Student: What surface does this 91-residue minibinder cover on its target, an acyl-ACP thioesterase from Eubacteriales, or possibly one domain of it?

The target sequence is MSRLKEKYQVDFDVVDFTGKLSINGLCSYMQTVAAKHATKLGINFYKNGEKPTYYWILSRVKYEIDTYPRWEDLVSLETYPGGYEKLFAVRLFDLTDEKGELIGRITGDYLLMDAEKGRPVRIKGATGPLSVLDFPYEGRKIDKIEVPEVILREQIRKAYYSELDLNGHMNNAHYIRWTVDMLPLEVLKENEIVSLQINYNASITYGVETKLIIGKNEAGNYLVAGNSLDDSVNYFTSEIILRKNK

The starting binder is MKSSDNWDLLADFVDELFRYLRRKGYSEEESEELVEAAMDYILELMGVKSWEEFFRKYSEEELREIYDEILEAFKNDDFIEYMFEFYRRNR

Structure prediction before any mutation:
């Protein structure tokens, strides 16, 4: 099975105030290596200046991090197809340190969209280059996110120029930023995020008022949702699991 | 307790419909065509151009109602024939 491994030096632009690689920085590495691998497999349909026949969207993602790299560390991110699960093309990512030890992993459930029809394309039975994805995914599923037991606070936010991607919608990395920004600073000072999951339910566009809601579930994990002001539309949900700093 | 996951709900609907059609005796190819038609039909029925637009306009409860209505409609052989014609028209 084809795999692509890329090395990154954790640089100034991807570390947070604790000196550790941010999850939004890891998301940027993830998106880069995934796009490169899709190109090598012949399944990246993006063409500069043209409307593509197909395009990929990330439906949901789970980051699991055991050990955080720090500023100036060298890391490797290796990506490979996991197979299909229902409509999803599952992509896997292994994050390793300079010694080759596994320090984190990412699971991404992607959808291939027919740009003209505006609907997902099924991976099972695919022909041509997409046939490399035509095998069942047998790994860990991304679970549903619980509804919070307790609502802690709300905040209204909008996406502007710096949040937009090539398609004019908010870049997936900024959902992570918006999620983590809802945590109290003292929580971020005393803890590490060991798991962060996002379900991208509906894209956020320029200037749309988004009500961010943070709460906790029964287990004490943080849950963040982004809704329309009247709560009729959910744009995303996320779950954050923390561990006290060593 | 309600956890919103719009793409997963669509995936479950597609999988359930596909399995139903296979049990009813349609070939893999026919079942695939009918599932594609169902997704396109929902967009036309709801007056939207894409599933991304659909999710920006409708709640999870509304999504579930539509999926249930379409699954029920597929129990009718005349509706299935209409969906084959819909597929051919929108190919």
């Amino acid at each position: 099975m084809s795999r692509l491994k890329e090395k990154y030096q954790v640089d100034f632009d991807v570390v947070d105030f604790t000196g550790k690689l941010s999850i939004n920085g890891l998301c940027s590495y993830m998106q880069t290596v995934a796009a490169k691998h899709a190109t090598k497999l012949g399944i990246n349909f993006y063409k500069n200046g043209e409307k593509p026949t197909y395009y990929w969207i990330l439906s949901r993602v789970k980051y699991e991090i055991d050990t955080y790299p720090r500023w100036e560390d060298l890391v490797s991110l290796e990506t490979y197809p996991g197979g299909y699960e229902k409509l999803f093309a599952v992509r896997l990512f292994d994050l390793t340190d300079e010694k080759g030890e596994l320090i984190g992993r990412i699971t991404g459930d992607y959808l291939l969209m027919d740009a003209e029809k505006g609907r997902p394309v099924r991976i099972k039975g695919a022909t041509g280059p997409l046939s490399v994805l035509d095998f069942p995914y047998e790994g860990r599923k991304i679970d549903k996110i619980e509804v919070p037991e307790v609502i802690l606070r709300e905040q209204i936010r909008k996406a502007y120029y710096s949040e937009l991607d090539l398609n004019g919608h908010m870049n997936n990395a900024h959902y992570i930023r918006w999620t983590v920004d809802m945590l109290p600073l003292e929580v971020l000072k005393e803890n590490e995020i060991v798991s962060l999951q996002i379900n991208y339910n509906a894209s956020i566009t320029y200037g749309v008022e988004t009500k961010l809601i943070i709460g906790k579930n029964e287990a004490g994990n943080y849950l963040v949702a982004g809704n329309s002001l009247d709560d009729s539309v959910n744009y995303f949900t996320s779950e954050i699991i923390l561990r006290k700093n060593k | 307790m309600k956890s919103s996951d719009n793409w997963d709900l669509l995936a479950d609907f597609v999988d359930e419909l596909f399995r139903y059609l296979r049990r009813k005796g349609y070939s893999e190819e026919e079942s695939e065509e009918l599932v594609e038609a169902a997704m396109d039909y929902i967009l036309e029925l709801m007056g939207v151009k894409s599933w991304e637009e659909f999710f920006r306009k409708y709640s999870e409860e509304e999504l579930r109602e539509i999926y249930d209505e379409i699954l029920e409609a597929f129990k009718n052989d005349d509706f299935i024939e209409y969906m084959f014609e819909f597929y051919r028209r929108n190919r």

Tutor: It covers several strands and their neighboring loops, where hydrophobic side chains lie among arginines and lysines. All structures and outcomes here are computed predictions, with no laboratory measurement behind them.

Student: The starting design is the current lead. What does the first trial do, with binder Trp7 to Ala, Glu28 to Lys and Lys57 to Arg?

Tutor: It is strongly disfavored by the calculation, and no reliable pose emerges. Trp7, in helix 1, lies against target Ile57, Ser59, Phe88, Leu111, Met113 and Pro120 and hydrogen-bonds to the Tyr200 backbone. The other replaced residues only graze the target. Losing the large ring is the likeliest cause, though it isn't isolated.

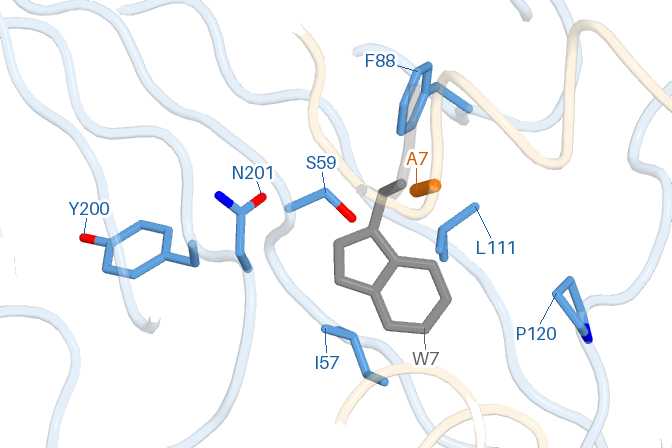
Trp7 to Ala near target Ile57, Phe88, Leu111 and Pro120, with the old side chain gray, the new one orange and target residues blue. The close-ups each come from a single predicted structure, whose polar contacts are dashed; the text follows the consensus of the predictions, so the two can differ.

Student: What about binder Lys75 to Glu?

Tutor: The predicted effect is neutral. Neither residue at this helix 4 position keeps contact with the target, which probably explains why reversing the charge matters so little.

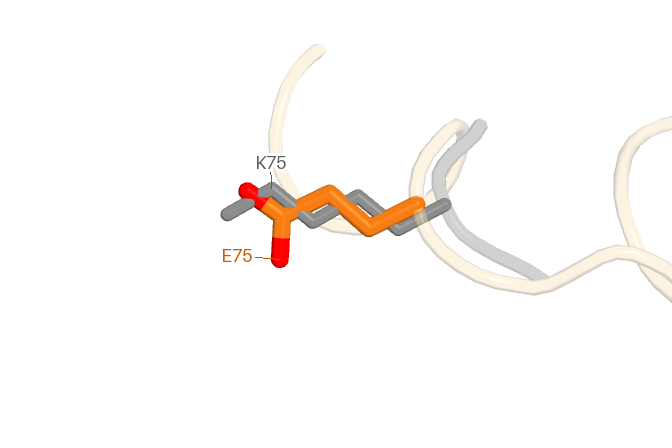
Lys75 to Glu, with no target residue near enough to draw.

Student: And binder Arg56 to Glu, in helix 3?

Tutor: The score is about level, so the lead stays. Arginine hydrogen-bonds to target Ser203, whereas glutamate only brushes Ala202, Ser203 and Val233. That bond appears dispensable, although binder Met1 also finds new packing that could compensate.

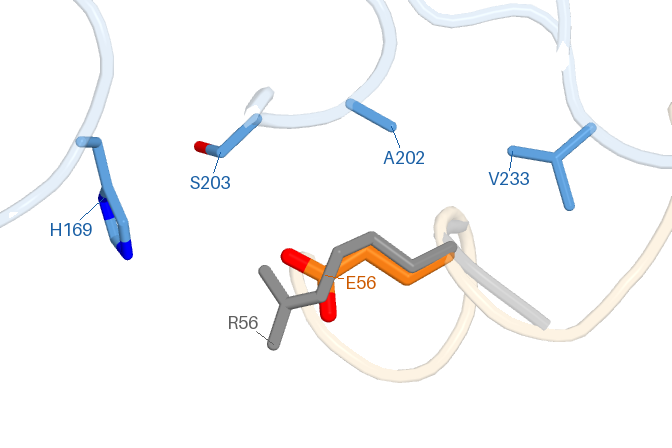
Arg56 to Glu near target Ala202, Ser203 and Val233.

Student: How does binder Trp51 to Tyr fare?

Tutor: The modelled interface holds steady. Tyrosine, at the start of helix 3, keeps the backbone hydrogen bond to target Gly118 and the packing on Arg119, but loses Pro120. A smaller aromatic ring seems sufficient.

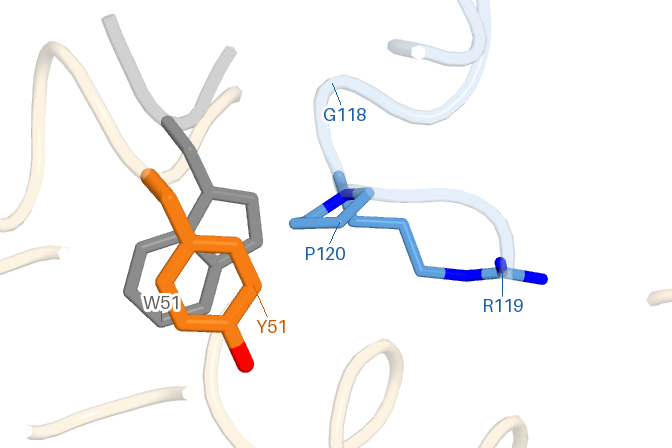
Trp51 to Tyr beside target Gly118, Arg119 and Pro120.

Student: Suppose the binder takes Ser3 to Thr, Leu10 to Ile and Arg56 to Val.

Tutor: The calculation shows no real preference. In the N-terminal loop, Thr3 rests on target Thr237, giving up serine's hydrogen bond to the Ile145 backbone. Ile10 keeps leucine's contacts with Leu87 and Pro120, and Val56 trades the Ser203 bond for packing on Val233. Gains and losses may cancel.

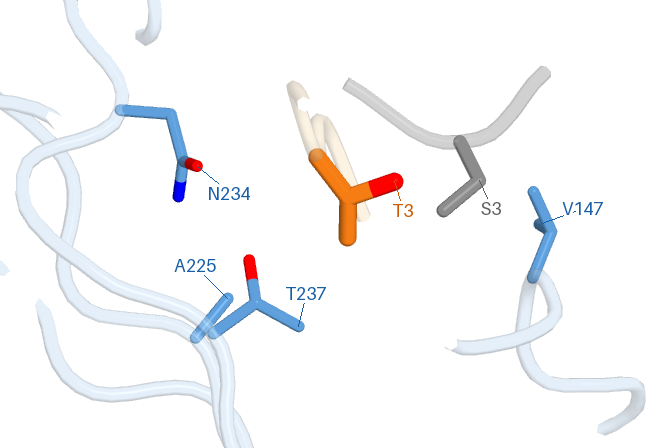
Ser3 to Thr near target Val147 and Thr237, with the old binder laid onto the new pose.

Student: What happens with binder Ala11 to Phe?

Tutor: The predicted effect is strongly negative, leaving no dependable pose. Ala11 sits in helix 1 against target Lys86, Leu87 and Phe88. Its methyl group presumably fills the available room, so a ring would push the helix away.

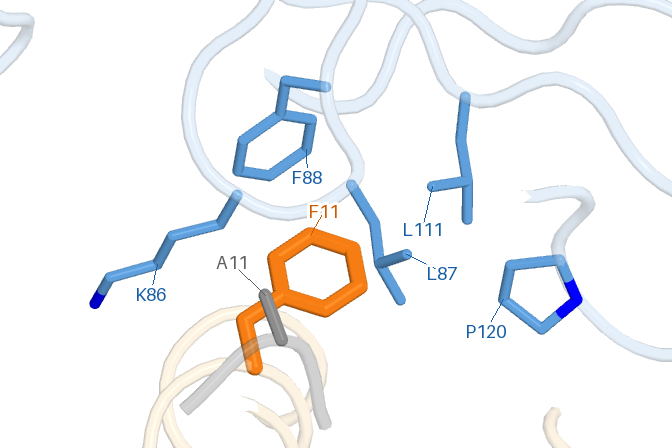
Ala11 to Phe beside target Lys86, Leu87 and Phe88.

Student: And binder Ala11 to Glu, with Ser50 to Gln and Glu52 to Arg?

Tutor: That is computed to be highly unfavorable, again without a trustworthy pose. In the lead, Ser50 touches target Gly118 and Glu52 hydrogen-bonds to target Tyr55. Crowding at position 11 would fit both glutamate and phenylalanine, but the other replacements may contribute.

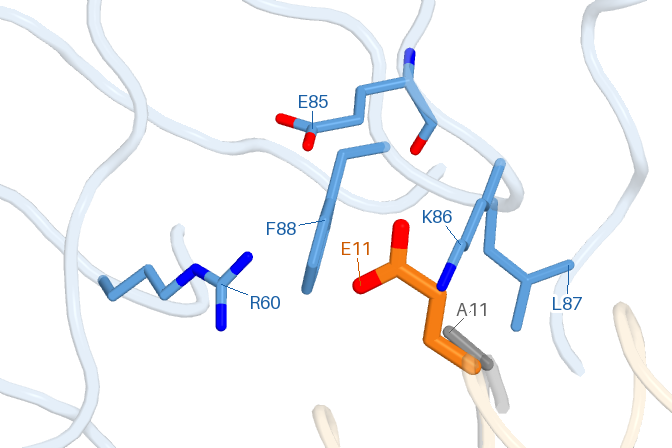
Ala11 to Glu near target Arg60, Lys86, Leu87 and Phe88.

Student: What follows from binder Asn6 to Asp, Asp8 to Glu and Asp40 to Ser?

Tutor: The modelled interface deteriorates sharply. Asp6 loses asparagine's backbone hydrogen bond to target Asn201. Glu8 keeps the salt bridge to Arg60 but not to Lys86, and Ser40, in helix 2, has a hydrogen bond to Arg119 in place of a salt bridge. Binder Trp7 also loses its Tyr200 bond. The blame can't be divided.

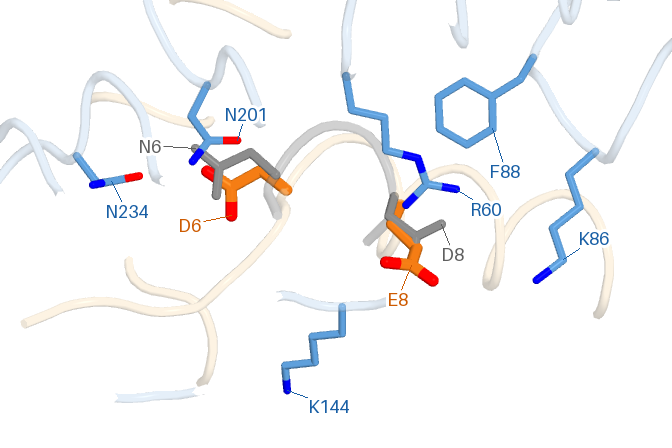
Asp8 to Glu and Asn6 to Asp near target Arg60, Lys86 and Asn201.

Student: How about binder Met1 to Trp?

Tutor: It is neither superior nor inferior by the score. Methionine touches target Val147, while tryptophan spreads over Pro148, Ile151, Ile213, Leu223, Val224 and Ala225. However, binder Ser3 and Trp7 lose their hydrogen bonds to Ile145 and Tyr200, which may offset the added packing.

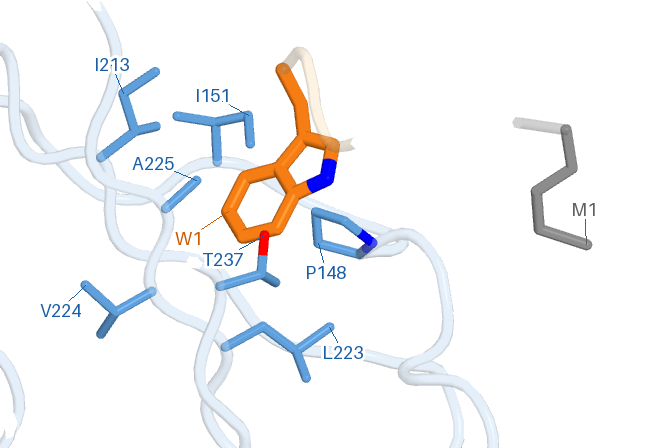
Met1 to Trp near target Pro148, Ile213 and Leu223, with the old binder laid onto the new pose.

Student: What do binder Asp12 to Glu, Phe18 to His and Glu32 to Arg do together?

Tutor: The predicted effect is negligible. Glu12 keeps the salt bridge to target Lys86 and adds Lys144. His18 still lies on Arg122 and now hydrogen-bonds to it. Arg32, in helix 2, swaps a salt bridge with Arg122 for a like-charge approach, but bonds to the Lys124 backbone. The new bonds may balance the repulsion.

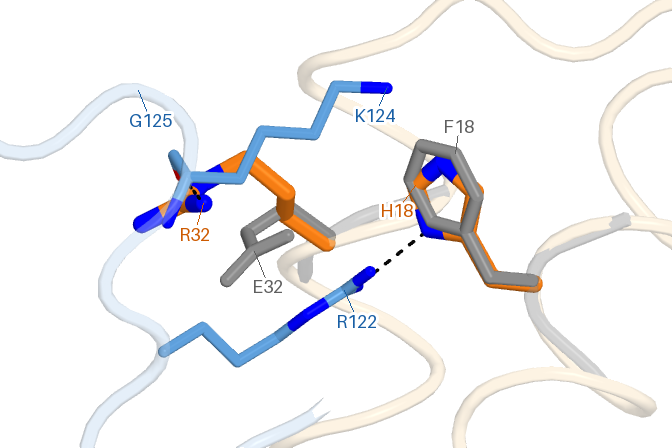
Glu32 to Arg and Phe18 to His near target Arg122 and Lys124.

Student: And binder Ser4 to Glu, Asn6 to Gln and Glu32 to Asn?

Tutor: The calculation disfavors them heavily. Positions 4 and 6 both lose backbone hydrogen bonds to target Asn201, and binder Trp7 loses its Tyr200 bond. Asn32 exchanges the salt bridge for hydrogen bonds to Arg122 and the Lys124 backbone. I suspect loosening at the start of helix 1, as with the Asp6 combination, but no replacement is isolated.

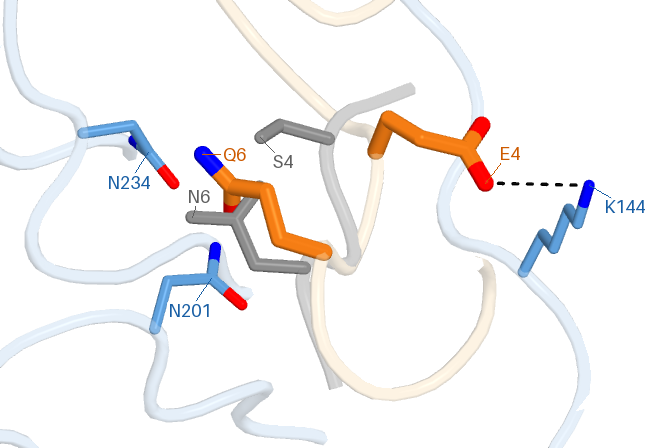
Ser4 to Glu and Asn6 to Gln near target Asn201 and Asn234.

Student: What about binder Trp51 to Glu?

Tutor: It is far inferior by the score. Glutamate forms a salt bridge with target Arg119, but the Gly118 bond and Pro120 packing disappear. The binder shifts, and its Asn6 loses Asn201. Since tyrosine is tolerated, an aromatic ring probably seats this helix in a way that charge pairing cannot.

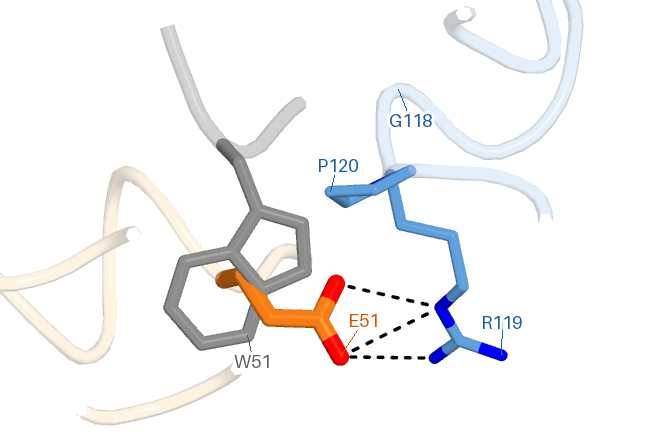
Trp51 to Glu beside target Gly118, Arg119 and Pro120.

Student: And binder Glu52 to Asp?

Tutor: The modelled interface improves, making this the current lead. Glutamate contacts target Tyr55, whereas aspartate packs against Ser203 and hydrogen-bonds to both its side chain and backbone. The charge is the same, so the shorter reach from helix 3 probably suits that loop better.

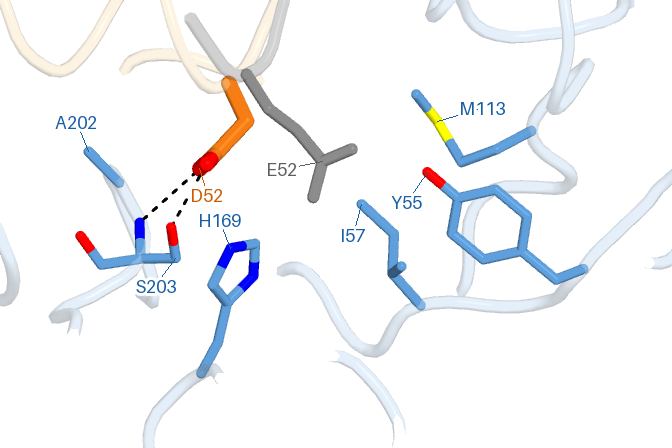
Glu52 to Asp near target Tyr55 and Ser203.

Student: With Asp52 carried forward, what about binder Asp40 to Lys, Phe55 to Leu and Lys57 to Leu?

Tutor: The predicted effect is severely negative, and no convincing pose remains. Asp40 forms a salt bridge with target Arg119, while the two helix 3 residues scarcely reach the target. Lysine could be repelled by Arg119 and nearby Lys117, though the leucines might also disturb the binder's fold.

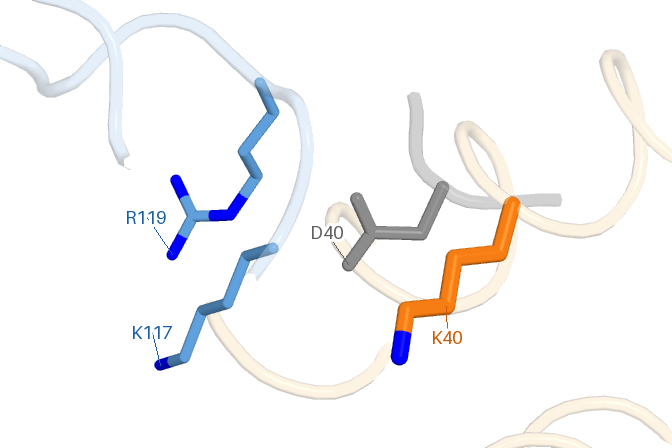
Asp40 to Lys near target Lys117 and Arg119.

Student: How do binder Glu32 to Asn, Trp51 to Phe and Arg56 to Lys fare?

Tutor: They are favored by the calculation, and all join Asp52 in the current lead. Asn32 again trades its salt bridge for hydrogen bonds to target Arg122 and the Lys124 backbone. Phe51 preserves the Gly118 bond and Arg119 packing. Lys56 keeps arginine's bond to Ser203, adds one to its backbone and packs against Ala202, Ser203 and Val233. No replacement earns the credit alone, but Asn32 evidently doesn't always spoil a design.

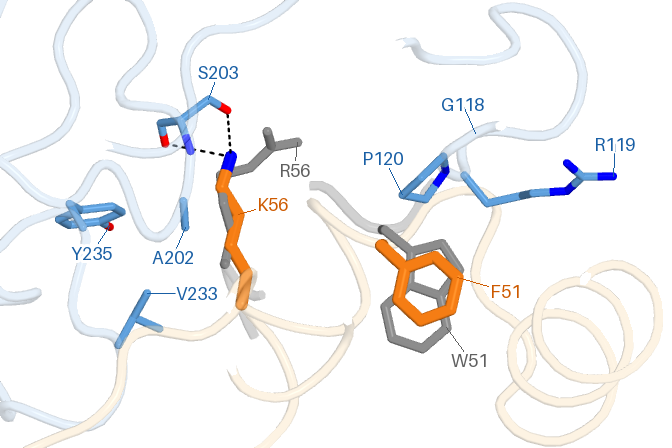
Arg56 to Lys and Trp51 to Phe near target Gly118, Arg119, Ser203 and Val233.

Student: And binder Ser3 to Val, Asp8 to Ala and Phe55 to Asn?

Tutor: That is computed to be unfavorable, so the lead stands. Val3 packs on target Ile145, Val147 and Thr237 but loses serine's hydrogen bonds to Ile145. Ala8 gives up the Arg60 salt bridge, and position 55 stays marginal to the interface. The lost polar contacts may be responsible, although the Thr3 combination tolerated losing the Ile145 bond.

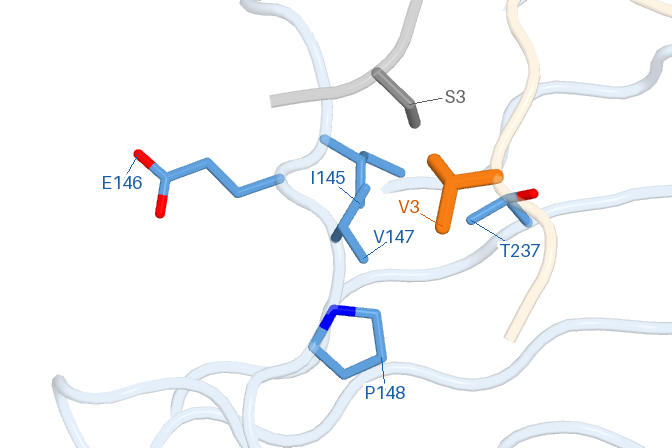
Ser3 to Val near target Ile145, Val147 and Thr237, with the old binder laid onto the new pose.

Student: Which design is best overall?

Tutor: The one carrying Asn32, Phe51, Asp52 and Lys56. Its predicted interface is confident and far superior to the start by the score.

Its sequence is MKSSDNWDLLADFVDELFRYLRRKGYSEEESNELVEAAMDYILELMGVKSFDEFFKKYSEEELREIYDEILEAFKNDDFIEYMFEFYRRNR

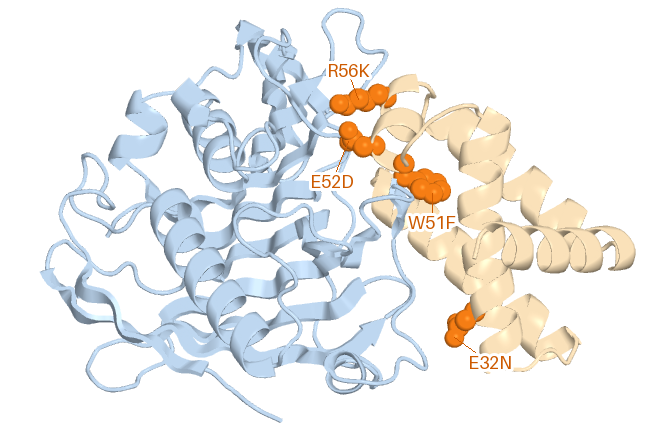
The final complex, with the target pale blue, the binder pale orange and side chains that differ from the start as orange spheres.

Student: So what does this target want from a binder?

Tutor: The predictions favor a helix 1 with Trp7 in the hydrophobic patch around target Phe88 and Leu111, a small Ala11 against Leu87, and Asn6 bonded to Asn201. They favor an aromatic residue at binder position 51 over target Arg119, and the short Asp52 bonded to Ser203. The best design also has binder Asp5 and Asp8 facing target Arg60, Glu36 and Asp40 facing Arg119, Asn32 beside Arg122 and Lys56 beside Ser203, though none is tested alone.

The clearest things to avoid are bulk at binder position 11 and glutamate at 51. Combinations that remove Trp7, Asn6, Asp8 or Asp40 are also disfavored, with less certain blame. Extra packing at position 1 brings no predicted gain by itself.